# Mutating an antibody Fv against a COX assembly mitochondrial protein

The target was the COX assembly mitochondrial protein from Cyanidiococcus yangmingshanensis.

Target sequence: MATGAPAPDSELDPELDPELTNLAELQVIERMRKAAFAKCEEQVQAYVACTRERTVSVIWACRSLLHSLNECVRQYTGAEDHRLHRIEYAKDHPSAVKSWNRASEPQTRP

Starting Fv, numbered sequentially along each chain: VH: QVQLVESGGGVVQPGRSLRLSCAASGFIFGDYGMHWVRQAPGKGLEWVAVIYDFFSYKSYIESVKGRFTISRDNSKNTLYLQMNSLRVEDTAVYYCALGSIEDLSGLSNWGQGTLVTVSS VL: DVVMTQSPLSLAVTLGQPASISCRSTQSLLFEDGKSYLNWFQQRPGQSPRRLIYKVSNRASGVPDRFSGSESGTDFTLKISRVEAEDVGLYYCMQNYDSPLTFGQGTKVEIK

Folding the sequences together gives this model.
């Protein structure tokens, strides 16, 4: 309990942003990455299909599909997406929260 | 395989600025945090900052907050450290290092370092 | 900040003999996955650091099996079973459980 700060459930402010321990933050980043890939399933499947049946290296042939996948993933890994994932993580892991900040303030400076 | 090469070090007076670069190759950028670690002459290692650029995440030691900015240029696969308002105590060899997000262990690969000397 | 304290700060060892370096943390480094996030690095004279061990006891690729790590609570130990001439240098522990990441003061290992 020494490191956790409880979420303000009855006062959910859409501008709140928890500060987490280093390892908790990395778990949030991994969750966000996985969620983004789930939202980009069409691009994932296209890329995988392109690479699966290649017996001669046509890596350049699949490069445009990898680019499209990366562009899709970027749509779901912005600062607001990151903040929402931190909030969701903090609800399940209150001991990981060091403090609660407003969203307009950086978690770490600058 | 993985290569990290720092540059941009030099001798400057207190209060001035320098920008360090770390050219990176041989890995997928989005799977790693990129770190700066420094070592003052004859002293130990001190972690300075990290960026997970793909995820808009940065973190710094307290003594450099507001003075140093970590950033990355994805088109050049290059990490930067902008160091403003330099102090004598910032004198150190600066290393670039990688940390994998997937295994959560830190600083698996290191560059060779670049020397920053802040003196009158 | 998590403080890491190493002992000894200097160690002179006869070739072929064992060496042991201790590192103590001011707080638990045990994460929810049941693993402690303590790492060991070696810095040979004139070189940049390299990772030896991560998560207490996992040897990094290319690290000889004479290097091993262990833990007891917040106390961590790096052991070299038989010191070789190439093992001369500085050794650091580091925690990455919390930000900022922090290193111990370093232990200088030399051959007597």
């Amino acid at each position: 309990m020494a490191t956790g700060a409880p979420a303000p459930d009855s006062e959910l402010d859409p501008e709140l942003d928890p500060e987490l321990t280093n390892l908790a933050e990395l778990q949030v980043i991994e969750r966000m990455r996985k969620a983004a890939f789930a939202k980009c399933e069409e691009q994932v499947q296209a890329y995988v299909a392109c690479t699966r049946e290649r017996t001669v290296s046509v890596i350049w042939a699949c490069r445009s599909l990898l680019h499209s996948l990366n562009e899709c993933v970027r749509q779901y890994t912005g600062a607001e997406d990151h903040r929402l994932h931190r909030i969701e993580y903090a609800k399940d892991h209150p001991s990981a929260v060091k403090s609660w900040n407003r969203a307009s303030e950086p978690q770490t400076r600058p | 395989q993985v290569q990290l090469v720092e540059s941009g070090g030099g001798v400057v007076q207190p209060g001035r600025s320098l920008r360090l670069s770390c050219a990176a190759s041989g890995f997928i950028f989005g799977d790693y945090g990129m770190h700066w670690v420094r070592q003052a002459p004859g002293k130990g290692l001190e972690w300075v900052a990290v960026i997970y650029d793909f995820f808009s995440y940065k973190s710094y030691i307290e003594s450099v907050k507001g003075r140093f900015t970590i950033s990355r240029d994805n088109s050049k696969n290059t990490l930067y450290l902008q160091m403003n308002s330099l102090r004598v105590e910032d004198t150190a060899v600066y290393y670039c290092a990688l940390g994998s997000i997937e295994d959560l262990s830190g600083l698996s690969n290191w560059g060779q370092g670049t020397l920053v000397t802040v003196s009158s | 900040d998590v403080v890491m304290t190493q002992s000894p700060l200097s160690l002179a060892v006869t070739l072929g003999q064992p060496a042991s370096i201790s590192c103590r943390s001011t707080q638990s480094l045990l994460f929810e996955d049941g693993k402690s996030y303590l790492n060991w690095f070696q810095q040979r004279p004139g070189q940049s650091p390299r990772r030896l061990i991560y998560k207490v006891s996992n040897r990094a690729s290319g690290v000889p099996d004479r290097f091993s790590g262990s833990e007891s609570g917040t106390d961590f130990t790096l052991k070299i079973s038989r010191v070789e001439a190439e093992d001369v240098g500085l050794y650091y522990c580091m925690q990455n459980y919390d930000s900022p990441l922090t290193f111990g003061q370093g232990t200088k290992v030399e051959i007597k």

All structures and binding effects described here were predicted by computer, and none was measured at the bench.

## Step 1: VH Y57R

VH Y57R, in CDR-H2, was predicted to be harmful. In the starting design, which served as the parent, the tyrosine lay against target E25, I29 and H82. Arginine could in principle pair with that glutamate, but it gives up the flat aromatic face. The mutant could not be placed reliably on the target, so the lost ring packing was only a plausible cause.

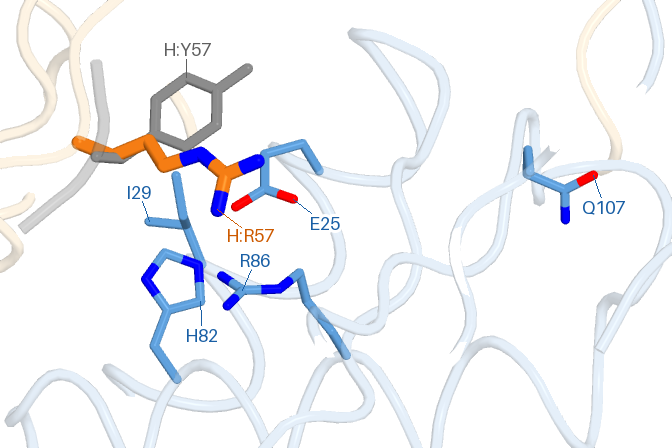
VH Y57R beside target E25, I29 and H82, with the old side chain in gray, the new one in orange and target residues in blue. The close-ups each come from a single predicted structure, whose polar contacts are dashed; the text counts only contacts that most of the models share.

## Step 2: VH I101Q

Computed binding went down with VH I101Q. This CDR-H3 isoleucine had rested on target I29, a nonpolar residue on a helix. No trustworthy pose emerged for the glutamine variant, although an amide would be expected to suit that spot poorly, since it would shed water without getting a hydrogen bond back from the isoleucine side chain.

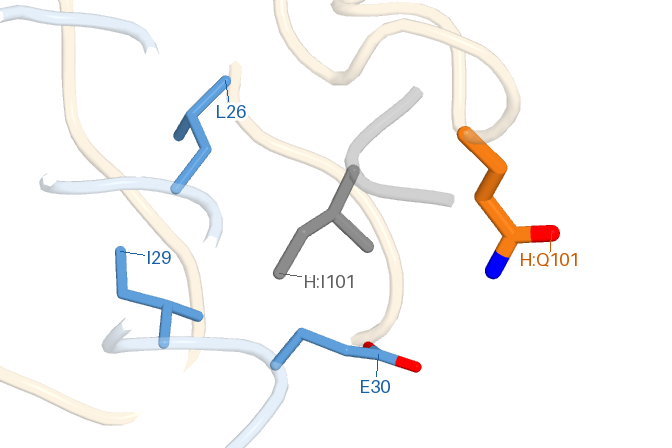
VH I101Q, overlaid on the parent's pose, with target L26, I29 and E30.

## Step 3: VH Y52N

Predicted affinity decreased with VH Y52N, in CDR-H2. The parent's tyrosine covered target L26 and I29, which sit about one helical turn apart. Asparagine is shorter and more polar and probably could not span that hydrophobic patch, though the mutant complex was too uncertain to confirm this.

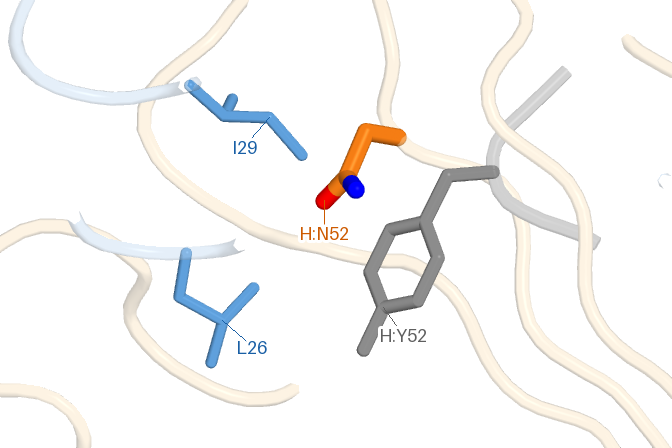
VH Y52N next to target L26 and I29.

## Step 4: VH Y57E

VH Y57E was expected to reduce affinity sharply. It removed the ring that met target E25, I29 and H82 and introduced a negative charge near the first of these. Repulsion could explain why it fared so badly, but there was no dependable pose in which to check.

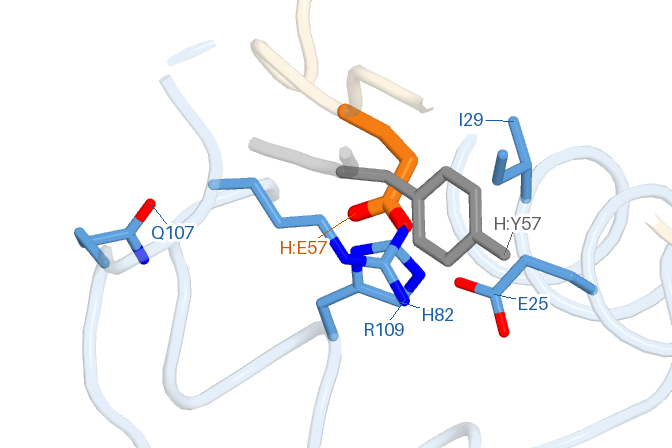
VH Y57E with target E25, I29, H82, Q107 and R109.

## Step 5: VH Y57K

VH Y57K was inferior to the parent by the score. Again the binding mode was unresolved. With both charge signs having lost to tyrosine, the simplest reading was that, in this parent, a flexible charged side chain did not make up for the packing on target E25, I29 and H82.

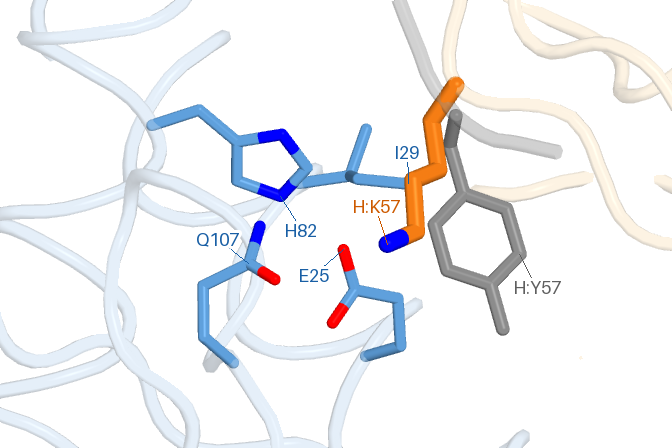
VH Y57K among target E25, I29, H82 and Q107.

## Step 6: VH Y52T

With VH Y52T, computed binding went down. Threonine keeps a hydroxyl and offers a methyl group, but it has little of the reach that let tyrosine cover target L26 and I29. Its own contacts could not be assigned. Together with the asparagine result, this suggested that the position needed a large packing surface.

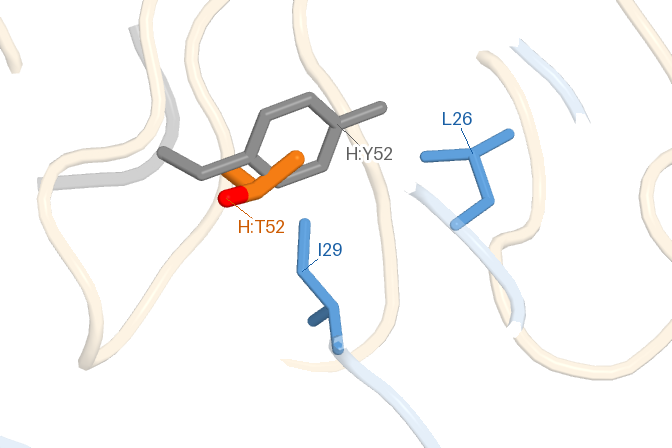
VH Y52T facing target L26 and I29.

## Step 7: VH F54L

VH F54L, in CDR-H2, was predicted to be harmless, coming out about level with the parent. Phenylalanine had touched target V73 and R74, and leucine kept only the valine. Elsewhere, VL F31 picked up packing on target A24, and VL E32 on target H93. A smaller hydrophobic residue apparently sufficed here, but it offered no clear advantage and was not carried forward.

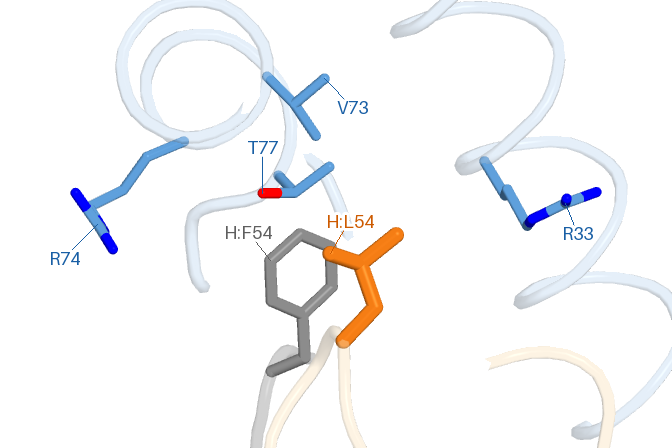
VH F54L with target R33, V73, R74 and T77.

## Step 8: VL Y37W

VL Y37W, in CDR-L1, was expected to reduce affinity. The tyrosine sat against target L23, a leucine also contacted by VL F31, VL Y97 and VH L104. The larger indole may have been hard to fit into such close quarters, although the model gave no firm geometry for it.

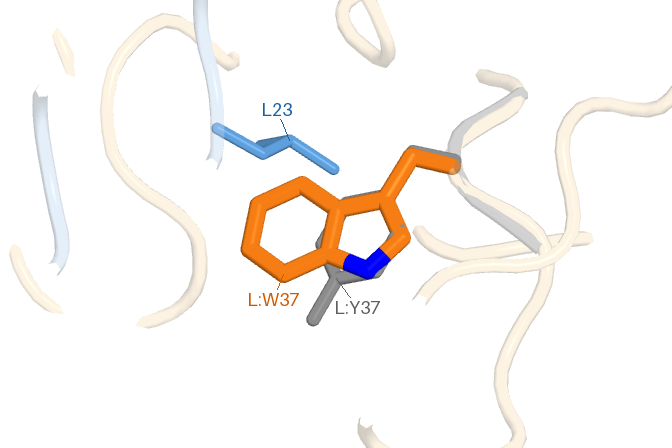
VL Y37W, superimposed on the parent's pose, beside target L23.

## Step 9: VL D98R

Predicted affinity decreased steeply with VL D98R. In the parent, this CDR-L3 aspartate formed a salt bridge with target K98 and nestled against both that lysine and target T21. The arginine variant had no reliable placement. Charge reversal was the likely culprit, since it would turn an attraction into a repulsion while also adding bulk.

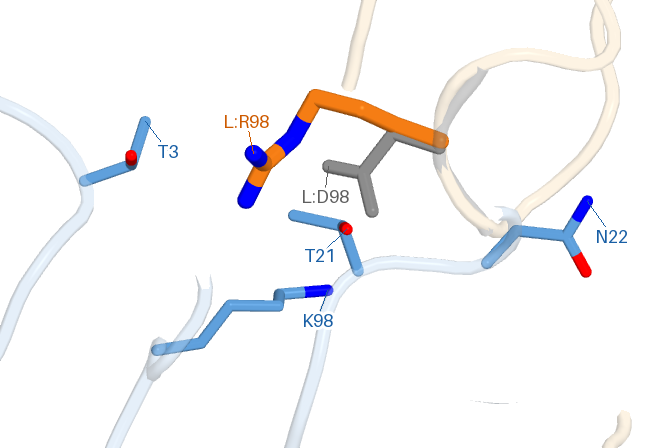
VL D98R, overlaid on the parent's pose, with target T21, N22 and K98.

## Step 10: VL Y37L

VL Y37L was predicted to be very harmful. Leucine might seem a natural partner for target L23, yet the mutant yielded no convincing complex. Since tryptophan had also lost, neither hydrophobicity nor aromaticity alone seemed to be enough, and the particular size and shape of tyrosine probably mattered.

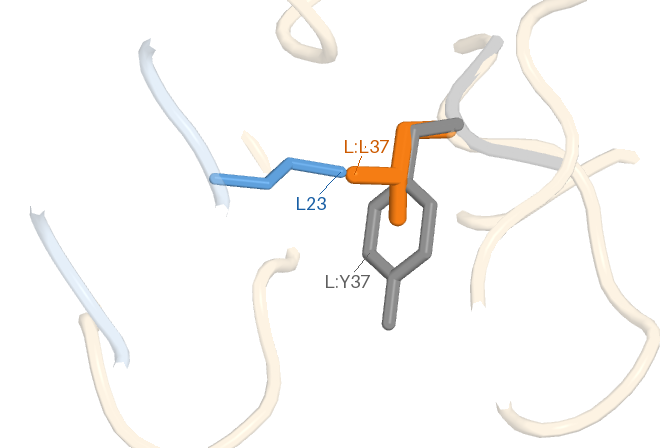
VL Y37L, placed on the parent's pose, next to target L23.

## Step 11: VH L104K

VH L104K, in CDR-H3, was predicted to be helpful, and this mutant became the new parent. Leucine had packed against target L23 and L26. Lysine kept those contacts and also reached target Q27, lying against it and forming a hydrogen bond. Nearby, VL F31 traded its contact with target Q27 for one with target A24.

The gain probably reflected the dual character of lysine. Its methylene chain can cover hydrophobic surface much as leucine does, while its amino group extends to a polar partner at the edge of the patch.

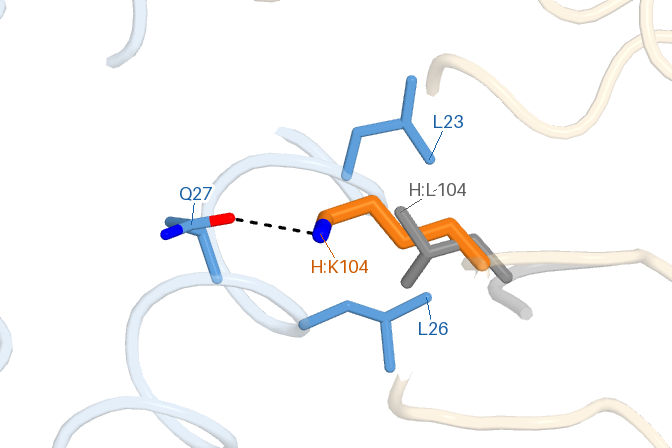
VH L104K alongside target L23, L26 and Q27.

## Step 12: VH Y57R

Made on the parent carrying VH L104K, VH Y57R increased predicted affinity and was carried forward. The tyrosine had been touching target E25 and H82. With arginine the pose shifted, and the new side chain formed a salt bridge with target D17, hydrogen bonded to that residue's backbone and lay along target E19. It also came close to the like charge of target R86.

The rearrangement spread further. VH Y52 gained packing and a hydrogen bond with target N22, VH D53 replaced VH D31 as the salt bridge partner of target R33, and VH F55 left target I29 and M32.

The same mutation had been unfavorable in step 1, and the only sequence difference was VH K104. That lysine may have made accessible a pose in which arginine could reach the acidic stretch, though the contacts did not reveal how.

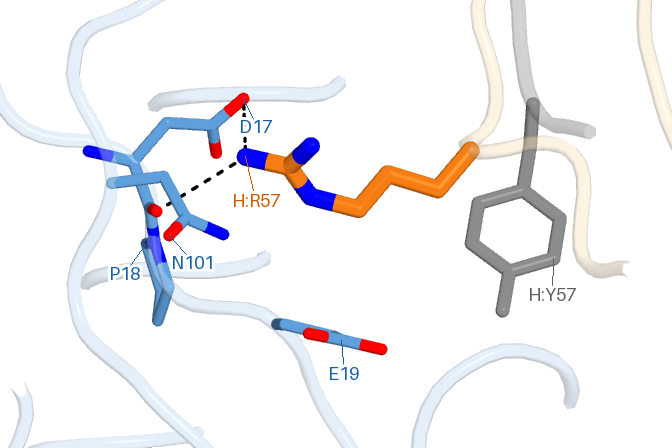
VH Y57R, with the previous binder overlaid on the new pose, near target D17, P18, E19 and N101.

## Step 13: VH G30F

VH G30F, in CDR-H1, was inferior by the score to the VH Y57R/L104K parent. The glycine backbone had hydrogen bonded to target R33. Phenylalanine instead settled on target L66 and N70, and the pose moved.

VH D31 regained its salt bridge with target R33, VH R57 formed one with target E25, and VL Y97 met target T21. However, VH Y52 lost its hold on target N22, and VH D53 lost its bridge to target R33. The new contacts apparently did not repay the cost of disturbing the parent's arrangement.

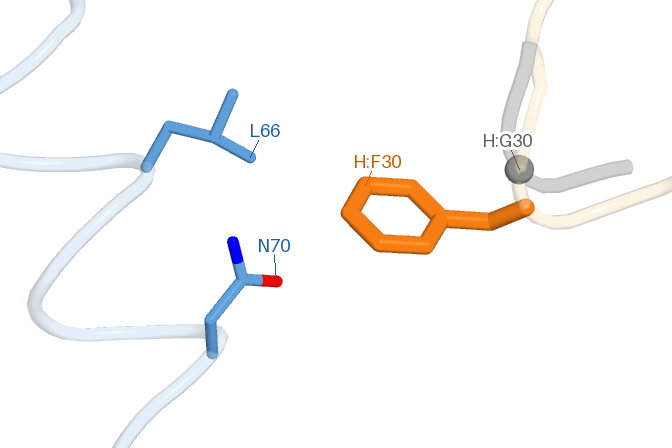
VH G30F, with the previous binder overlaid on the new pose, beside target L66 and N70.

## Step 14: VH F55L

Computed binding went down with VH F55L. In the parent, this CDR-H2 ring spread across target G78, A79, H82 and R109, whereas leucine reached only the histidine. VH D53 also lost its salt bridge with target R33 and its hydrogen bond with target H82, and VH Y52 stopped packing against target N22.

In exchange, VH D31 paired with target R33, and VH F54 contacted target M32 and R33. The net loss suggested that the broad ring both covered the target and helped position its neighbors.

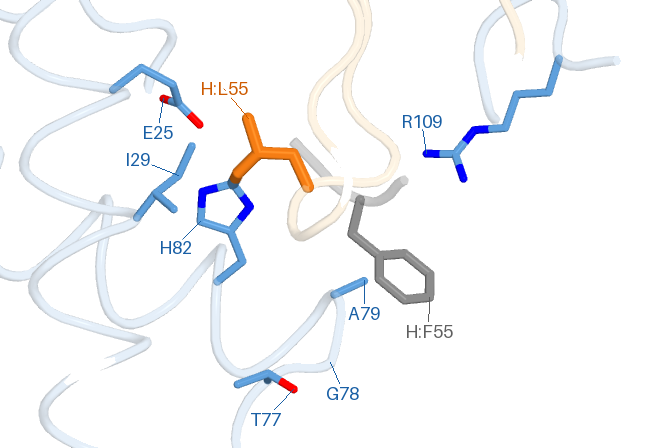
VH F55L with target residues including G78, A79, H82 and R109.

## Step 15: VH D53H

VH D53H, in CDR-H2, was expected to reduce affinity greatly. The aspartate had formed a salt bridge with target R33 while touching and hydrogen bonding to target H82. Histidine kept none of this and merely grazed target I29.

The backbone hydrogen bond from VH G30 to target R33 vanished too, as did the packing of VH Y52 on target N22, and VH F54 swapped target P110 for I29. A bulkier, mostly neutral imidazole probably could not replace a compact carboxylate that held this region together.

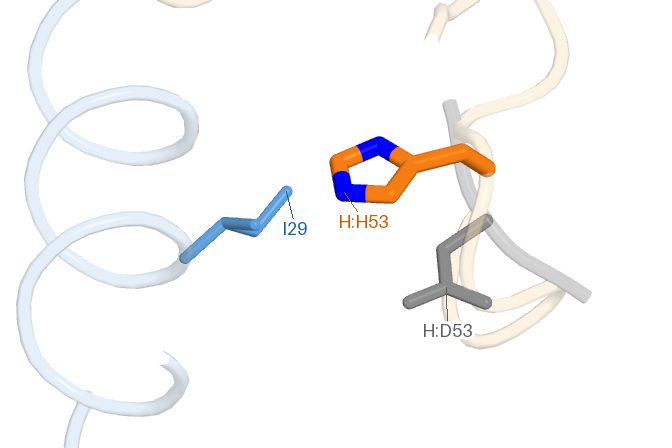
VH D53H, with the previous binder overlaid on the new pose, near target I29.

## The final design

The best design was VH Y57R/L104K, from step 12. It was far superior to the starting Fv by the score, although its interface was predicted with only moderate confidence.

Final sequence: VH: QVQLVESGGGVVQPGRSLRLSCAASGFIFGDYGMHWVRQAPGKGLEWVAVIYDFFSRKSYIESVKGRFTISRDNSKNTLYLQMNSLRVEDTAVYYCALGSIEDKSGLSNWGQGTLVTVSS VL: DVVMTQSPLSLAVTLGQPASISCRSTQSLLFEDGKSYLNWFQQRPGQSPRRLIYKVSNRASGVPDRFSGSESGTDFTLKISRVEAEDVGLYYCMQNYDSPLTFGQGTKVEIK

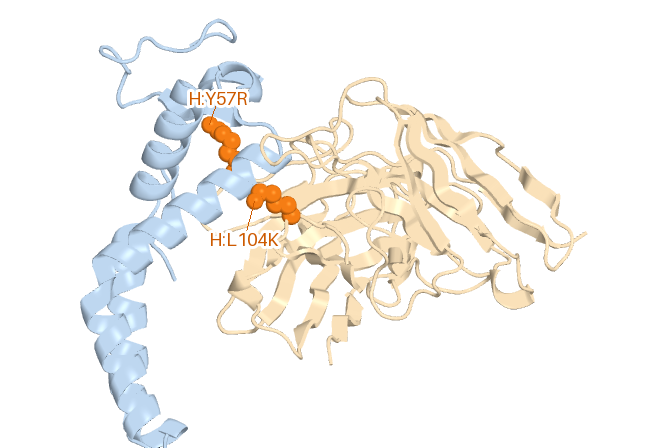
The whole final complex, with the target in pale blue, the binder in pale orange and the VH Y57R/L104K side chains as orange spheres.

## What this target wants from a binder

The predictions favored close coverage of the hydrophobic helix face formed by target L23, L26 and I29. Tyrosine was preferred at VH 52 and VL 37, and isoleucine at VH 101, with VL F31 and VL Y97 adding aromatic packing that no mutation tested. At VH 104, lysine did better than leucine, apparently by keeping the packing while bonding to target Q27.

Around that patch, the models favored complementary charges: aspartate at VH 53 for target R33 and H82, aspartate at VL 98 for target K98, and arginine at VH 57 for target D17, the last only alongside VH K104. They also preferred phenylalanine at VH 55, whereas VH 54 tolerated leucine in the starting design.

The predictions argued against small or polar replacements at VH 52 and VH 101, tryptophan or leucine at VL 37, giving up either key aspartate, and a bulky ring at VH 30. Charged residues at VH 57 were all disfavored while VH L104 remained, so a rejected mutation can deserve another look once the parent has changed.